Student: The target is an HTH hxlR-type domain-containing protein from the Bacteroidota/Chlorobiota group: MVTTQKKKNTGNPYNCPLTAAVDKIGGRWKPIILFYLSNGKKRFGKLAAIVPMISKKVLSQQLKELADDGLIVRNQFDEVPLRVEYSLTDFGKSVLPILDKICEWGKQFVDSNLSVQDMG

The starting design is a 70-residue minibinder: NEVIEIIIEIIVEAGDYMYEEAKEQGELDEETLIEIMAKLFDLALDLIKYLAKLNGGGDDDDDDDDDDDD

Folding the sequences together gives this model.
């Protein structure tokens, strides 16, 4: 398979300093959630599995706040067992380019300073 | 489109400002950079929500012709 190595834009949470820092400190899960939802709708369990450092209680609260802000929509399907899915609204999709720029901004400082200081 | 570009410029300039301030005070470390990025994210959300309210016609009274005239 011939793969042109595409310049990784910051749509990948593993390449963004903010997401790496959130994994380390906790508490700022919303950017990570939005990045994962950029690839399509996700069930609650899938989101919890993708970000194992987040508790289910915190994930539920973060998702509620994102929905209250109009960035995501929560769809509940009356099935057995109950199925709940989350997806970006058009408003939520408009945040993604700005998140990418914040990640690019952070990368330039991490690559030049924090990487050297964080050798220990 | 043009609105998004303006927001991005504001975010980057705010980040540069906070970075230089932290550097001058000798407080530049990983946690400070994380805090700056978190503040940039919060600022971005606030700006986007505010501008979406203006563009989406926040309420059906929208431009509220009534309010402006008398």
């Amino acid at each position: 398979m011939v793969t042109t190595q595409k310049k990784k834009n910051t749509g990948n949470p593993y390449n963004c300093p903010l997401t790496a820092a959130v994994d380390k400190i906790g508490g700022r899960w919303k950017p990570i959630i939005l990045f994962y939802l950029s690839n399509g709708k996700k069930r609650f369990g899938k989101l919890a599995a993708i970000v194992p450092m987040i508790s289910k209680k915190v994930l539920s609260q973060q998702l509620k706040e994102l929905a209250d802000d109009g960035l995501i929509v929560r769809n509940q399907f009356d099935e057995v067992p109950l199925r709940v899915e989350y997806s970006l609204t058009d408003f939520g999709k408009s945040v993604l380019p700005i998140l990418d720029k914040i990640c690019e901004w952070g990368k330039q400082f991490v690559d030049s300073n924090l990487s050297v200081q964080d050798m220990g | 489109n043009e609105v998004i570009e303006i927001i991005i410029e504001i975010i980057v300039e705010a980040g540069d400002y906070m970075y230089e301030e932290a550097k001058e005070q000798g407080e530049l470390d990983e946690e400070t950079l994380i805090e700056i990025m978190a503040k940039l994210f919060d600022l971005a959300l606030d700006l986007i929500k505010y501008l979406a309210k203006l563009n989406g016609g926040g309420d059906d009274d929208d431009d509220d012709d009534d309010d402006d005239d008398d």

Where do they meet?

Tutor: Two binder helices cover a hydrophobic patch that includes the target's Phe91, Ile98, Ile102, Trp105 and Phe109, with its charged Arg28 and Asp69 nearby. Every structure and binding effect we discuss is computed rather than measured.

Student: Might the mutant with arginine in place of the binder's Ile11 be expected to bind more poorly?

Tutor: Yes, far poorer binding is expected. Ile11 rests against target Ile102, whereas the mutant cannot be placed reliably on the target. A long, charged side chain probably suits this oily spot badly. The starting sequence remains our working design.

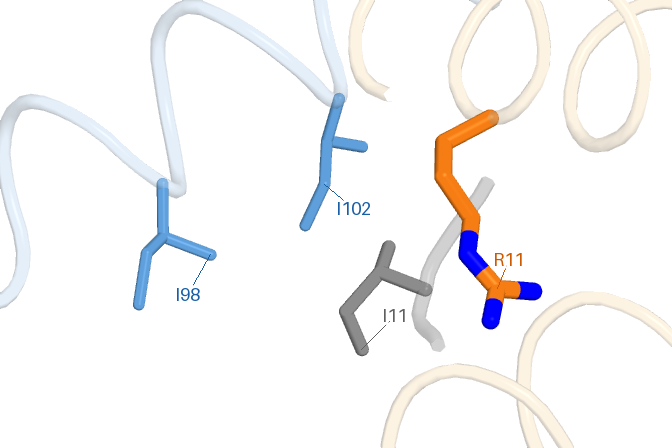
Arginine (orange) in place of Ile11 (gray), laid onto the earlier design's pose beside target Ile98 and Ile102 (blue). The close-ups each come from a single predicted structure, whose polar contacts are dashed; the text counts only contacts that most of the models share.

Student: Up, down, or flat: predicted binding with isoleucine in place of Leu33 and arginine in place of Lys49?

Tutor: Up, and both enter the working design. Ile33 keeps the contact with target Phe109 and adds Val110. Lys49 only leans on target Asp69, while Arg49 also forms a salt bridge with it. Extra hydrophobic contact, charge pairing or both could be responsible.

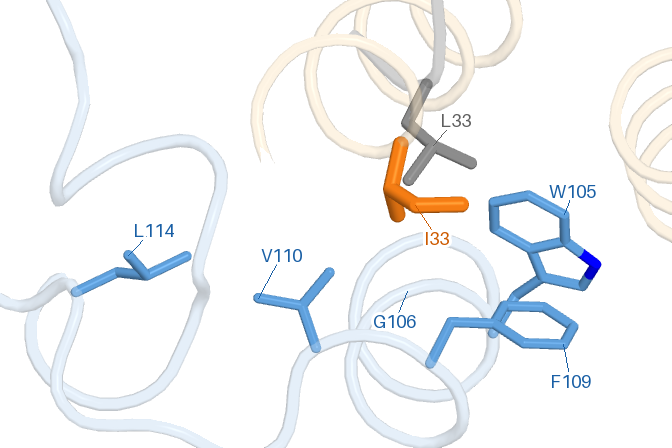
Isoleucine in place of Leu33, with target Trp105, Phe109 and Val110.

Student: What do arginine in place of Glu30 and tyrosine in place of Leu51 do to binding?

Tutor: Nothing notable; predicted binding holds steady, and neither is kept. Position 30 still meets target Val110 despite the reversed charge, and the tyrosine lies against target Phe91 as the leucine does.

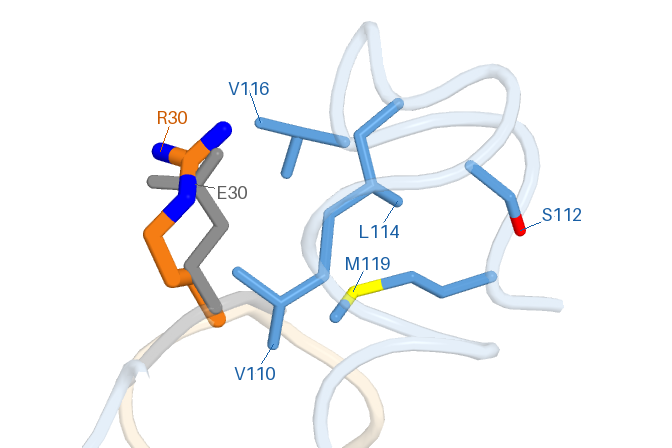
Arginine in place of Glu30, with target Val110 and Leu114.

Student: Is the mutant with aspartate in place of both Ile4 and Glu30, and isoleucine in place of Phe41, a poorer binder than the working design?

Tutor: Yes, it is predicted to be poorer. Phe41 reaches target Leu18, Pro31, Phe35, Leu99 and Ile102, but the smaller isoleucine retains only Leu18 and Ile102. Asp4 merely grazes target Ile98, which Ile4 sits against, and position 30 trades target Val110 for Leu114. Lost hydrophobic packing is a likely cause, though no mutation can be singled out.

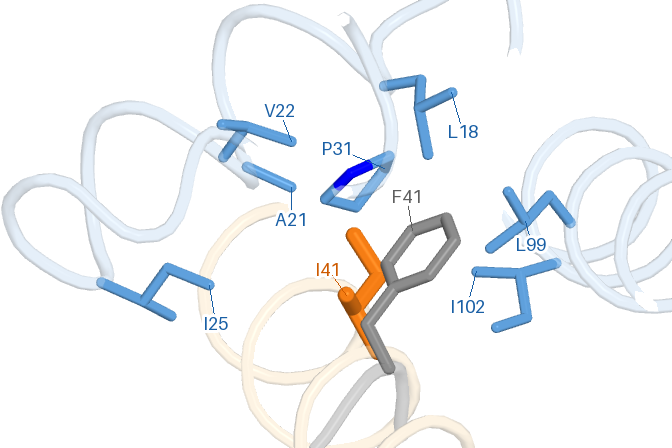
Isoleucine in place of Phe41, with target Leu18, Pro31, Leu99 and Ile102.

Student: How's binding affected by valine in place of Ile7, alanine in place of Leu40 and asparagine in place of Asp42?

Tutor: Very negatively, in the prediction. Val7 still reaches target Ile98, but Ala40 loses target Trp105 while keeping Ile102. Neutral Asn42 gives up the salt bridge to target Arg28. Both losses may contribute.

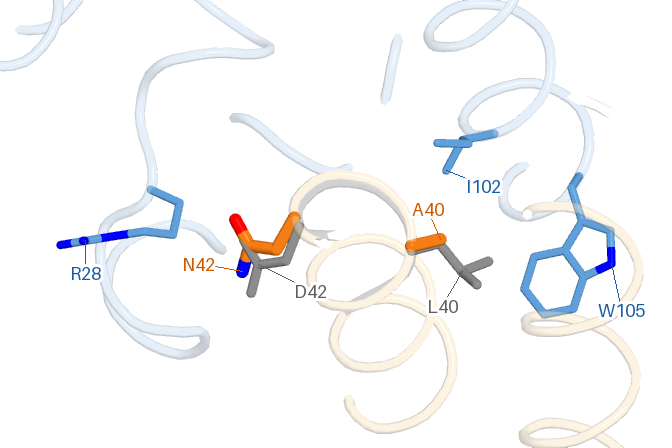
Alanine in place of Leu40 and asparagine in place of Asp42, with target Arg28, Ile102 and Trp105.

Student: Might glycine in place of Asp16 and methionine in place of Glu30 be expected to give poorer binding?

Tutor: Yes, poorer binding is expected. Met30 touches target Leu114 as well as Val110, but Gly16 lacks the aspartate's hydrogen bond to target Trp105. That loss, or glycine's tendency to loosen a helix, may outweigh the added contact.

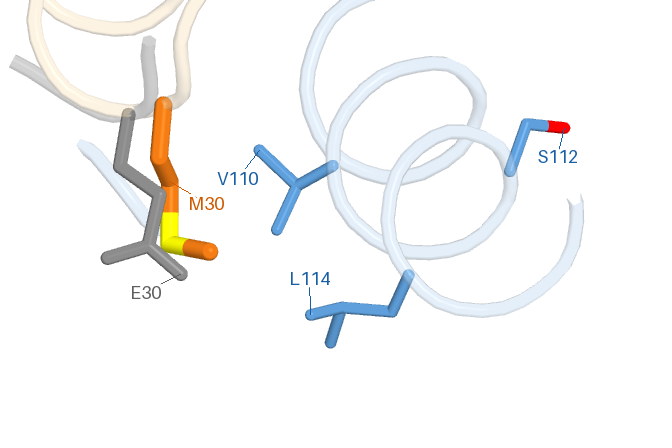
Methionine in place of Glu30, with target Val110 and Leu114.

Student: Up, down, or flat: predicted binding with tryptophan in place of Ile8 and tyrosine in place of Ile36?

Tutor: Down. The partners stay the same: target Pro97, Ile98 and Lys101 for position 8, and Trp105 for position 36. Elsewhere, some contacts appear, but binder Tyr19 loses target Trp105 and binder Phe41 loses target Leu18. The bulky rings may disturb the surrounding fit.

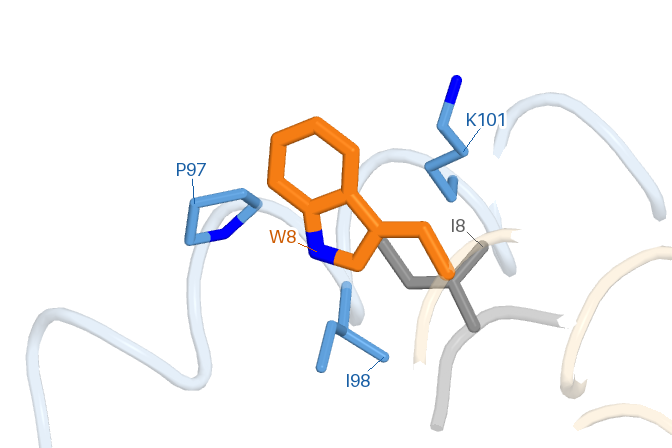
Tryptophan in place of Ile8, with target Pro97, Ile98 and Lys101.

Student: What does glutamine in place of Ile8 do to binding?

Tutor: Nothing notable is predicted, so Ile8 stays. Glutamine still lies along target Ile98 and Lys101, and hydrogen-bonds to the backbone of target Pro97. That bond may compensate for a less hydrophobic side chain.

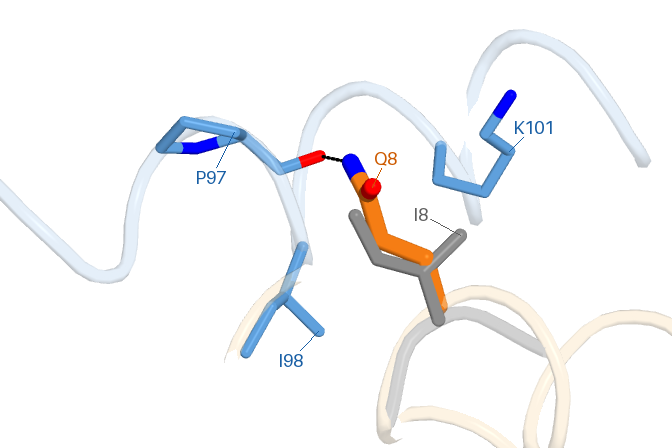
Glutamine in place of Ile8, with target Pro97, Ile98 and Lys101.

Student: Is the mutant with glutamine in place of Ala38, tryptophan in place of Asp42 and glycine in place of Ala44 a poorer binder than the working design?

Tutor: Yes, a far poorer one, as modelled. Gln38 hydrogen-bonds to target Arg28, but Trp42 cannot replace the salt bridge there. The binder shifts, and its Ile11 and Phe41 both come away from target Ile102. Added bulk, lost charge and a helix loosened by Gly44 are all plausible causes.

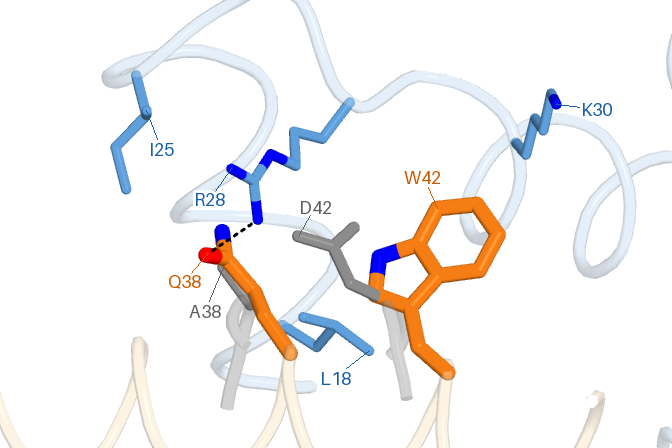
Glutamine in place of Ala38 and tryptophan in place of Asp42, with target Ile25, Arg28 and Lys30.

Student: How's predicted binding affected by isoleucine in place of Gly57?

Tutor: Positively, and the mutation joins the working design. Gly57, in the loop after the second helix, has no steady partner, while isoleucine settles against target Gly70 and Phe91. Binder Asp59 also gains a backbone hydrogen bond with target Asp68, although this brings two negative charges close. The isoleucine probably anchors the loop to the hydrophobic patch.

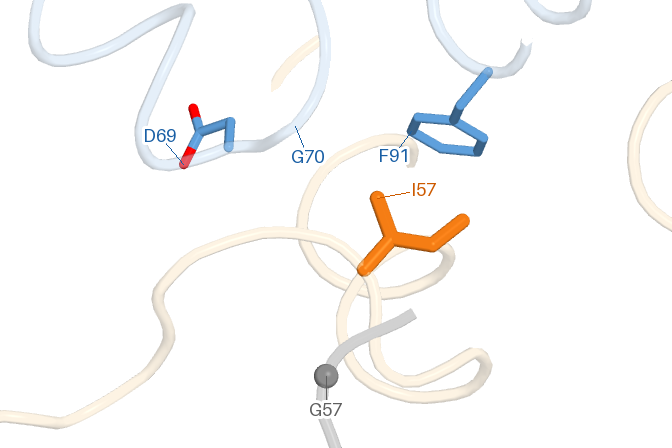
Isoleucine in place of Gly57, with target Asp69, Gly70 and Phe91.

Student: Might the mutant with tyrosine in place of Ile34, glycine in place of Ala38 and lysine in place of Asp59 be expected to bind more poorly?

Tutor: No; it is expected to bind better, and all three carry forward. Tyr34 keeps target Ala21 and exchanges Lys24 for Pro17 and Ile25. Where Ala38 touches target Arg28, Gly38 accepts a hydrogen bond from it through the backbone. Lys59 preserves the backbone bond to target Asp68 and removes the like-charge pairing. Any of these could help.

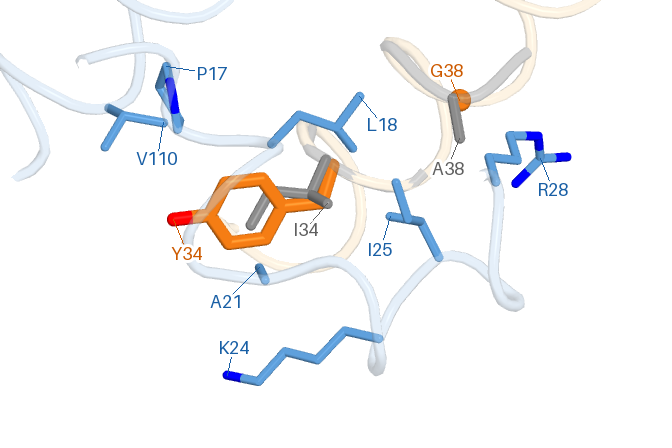
Tyrosine in place of Ile34 and glycine in place of Ala38, with target Pro17, Ala21, Ile25 and Arg28.

Student: Up, down, or flat: predicted binding with just aspartate in place of Glu30?

Tutor: Flat, so Glu30 stays. Glutamate now only brushes target Val110, and aspartate just skims Val110 and Phe109. Shortening such a peripheral side chain seems to matter little.

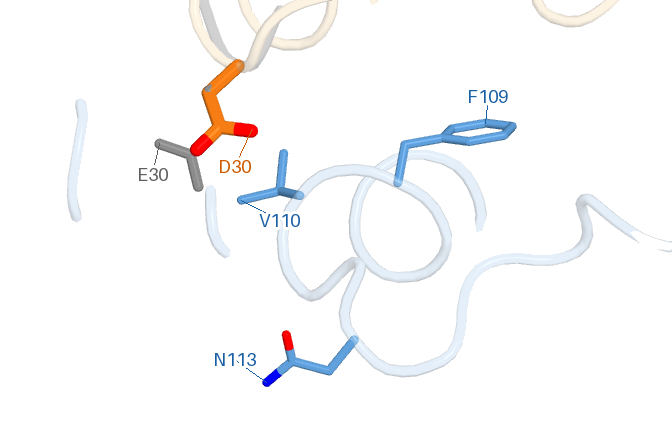
Aspartate in place of Glu30, with target Phe109 and Val110.

Student: What do lysine in place of Met18, methionine in place of Leu45 and alanine in place of Gly58 do to binding?

Tutor: Nothing notable; computed binding holds steady, and none is adopted. Position 18 has no lasting target contact either way. Met45 adds target Leu34 to Lys30 and Pro31, and Ala58 meets target Asp69, without evident benefit.

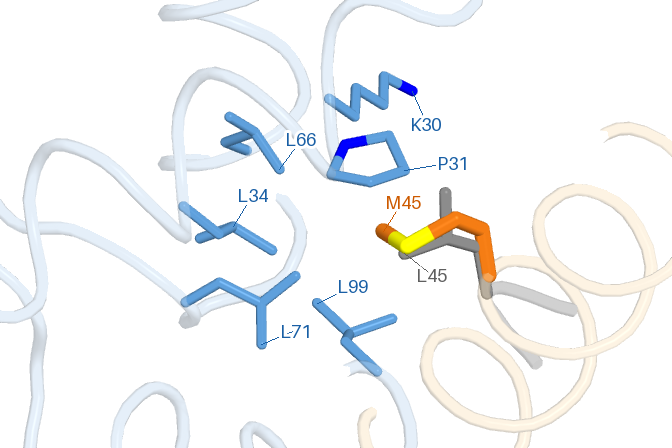
Methionine in place of Leu45, with target Lys30, Pro31 and Leu34.

Student: Is the mutant with arginine in place of Ala52 a poorer binder than the working design?

Tutor: Yes, a poorer binder is predicted. Arginine keeps target Phe91, reaches Gly70 and hydrogen-bonds to the backbone of Asp69. However, binder Ile57 loses target Gly70, and binder Lys59 loses its hold on target Asp68. The long side chain apparently takes space the loop needs.

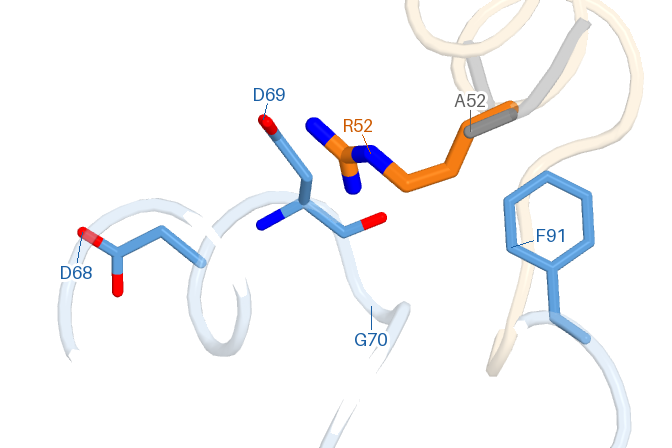
Arginine in place of Ala52, with target Asp68, Asp69, Gly70 and Phe91.

Student: How's predicted binding affected by asparagine in place of Asp16 and methionine in place of Phe41?

Tutor: It isn't, really, so the working design stands. Asn16 keeps the hydrogen bond to target Trp105, suggesting that charge is dispensable there. Met41 loses target Phe35 but still reaches Leu18, Pro31, Leu99 and Ile102, so its flexible chain seems to fill the pocket adequately.

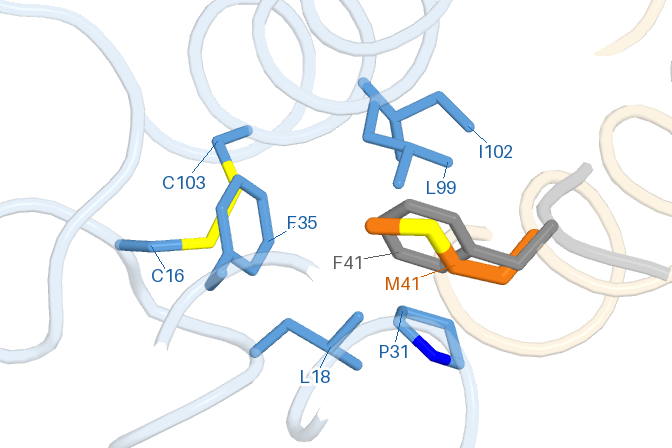
Methionine in place of Phe41, with target Leu18, Pro31, Phe35, Leu99 and Ile102.

Student: Might asparagine in place of Val12 and glutamate in place of Ile36 be expected to give poorer binding?

Tutor: Yes, much poorer binding is expected. Position 12 still touches target Lys101, and position 36 target Trp105, but both side chains are now polar. That tryptophan's hydrogen bond moves from binder Asp16 to the backbone of binder Gly15. Pressing a charge against the ring may be costly, though Asn12 could share the blame.

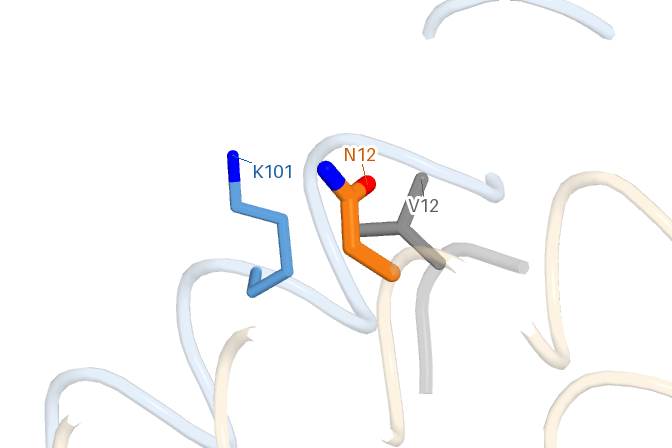
Asparagine in place of Val12, with target Lys101.

Student: Up, down, or flat: predicted binding with only alanine in place of Gly58?

Tutor: Flat, and Gly58 stays. Glycine hardly reaches target Asp68, Asp69 and Gly70, while alanine rests on Asp69. A methyl group against an acidic residue probably offers little.

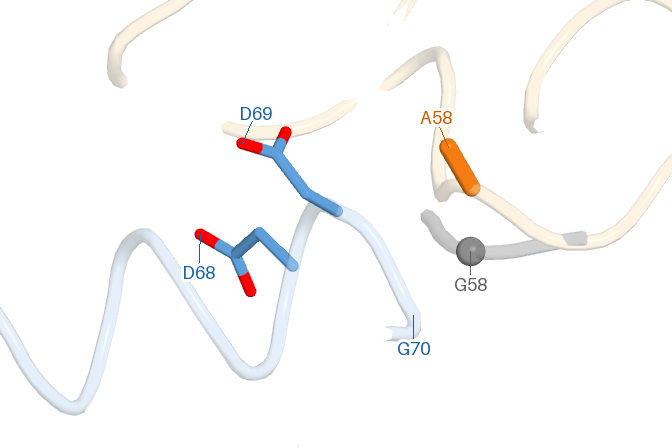
Alanine in place of Gly58, with target Asp68, Asp69 and Gly70.

Student: Which design comes out best overall?

Tutor: The one carrying Ile33, Tyr34, Gly38, Arg49, Ile57 and Lys59. Its interface is modelled with confidence, and it is predicted to bind far better than the start: NEVIEIIIEIIVEAGDYMYEEAKEQGELDEETIYEIMGKLFDLALDLIRYLAKLNGIGKDDDDDDDDDDD

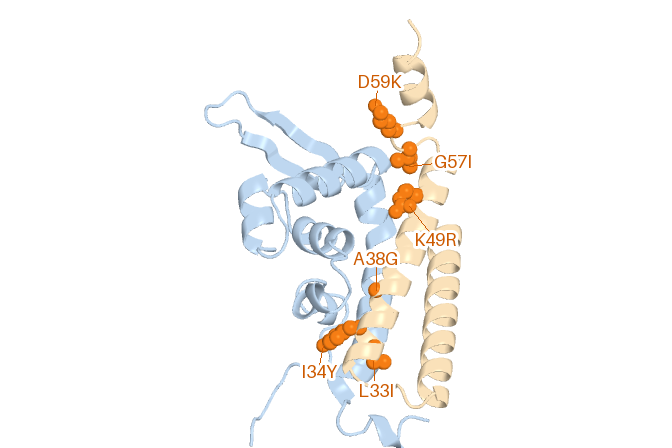
The final complex, with the target pale blue, the binder pale orange and side chains that differ from the start as orange spheres.

Student: So what does this target want from a binder?

Tutor: The predictions favor a continuous hydrophobic face. Binder Ile4, Ile7 and Ile11 cover target Ile98 and Ile102, while binder Ile33, Ile36, Met37 and Leu40 surround target Trp105. Position 41 suits a far-reaching nonpolar side chain, phenylalanine or methionine. Binder Ile48, Leu51 and Ala52 gather at target Phe91, joined by the loop's Ile57, the one gain traceable to a single mutation.

Around that face, they favor a hydrogen-bond acceptor at 16 for target Trp105, aspartate at 42 for target Arg28, and arginine at 49 for target Asp69, along with binder Tyr34, Gly38 and Lys59. These preferences come from grouped mutations, so each is less certain. Position 30 seems tolerant, and position 8 accepts glutamine.

They disfavor arginine at 11 or 52 and, more tentatively, charge at 4 or 36, shorter side chains at 40 and 41, and extra bulk at 8, 36, 38 or 42. A new contact seems worth little if it displaces the ones already holding the binder in place.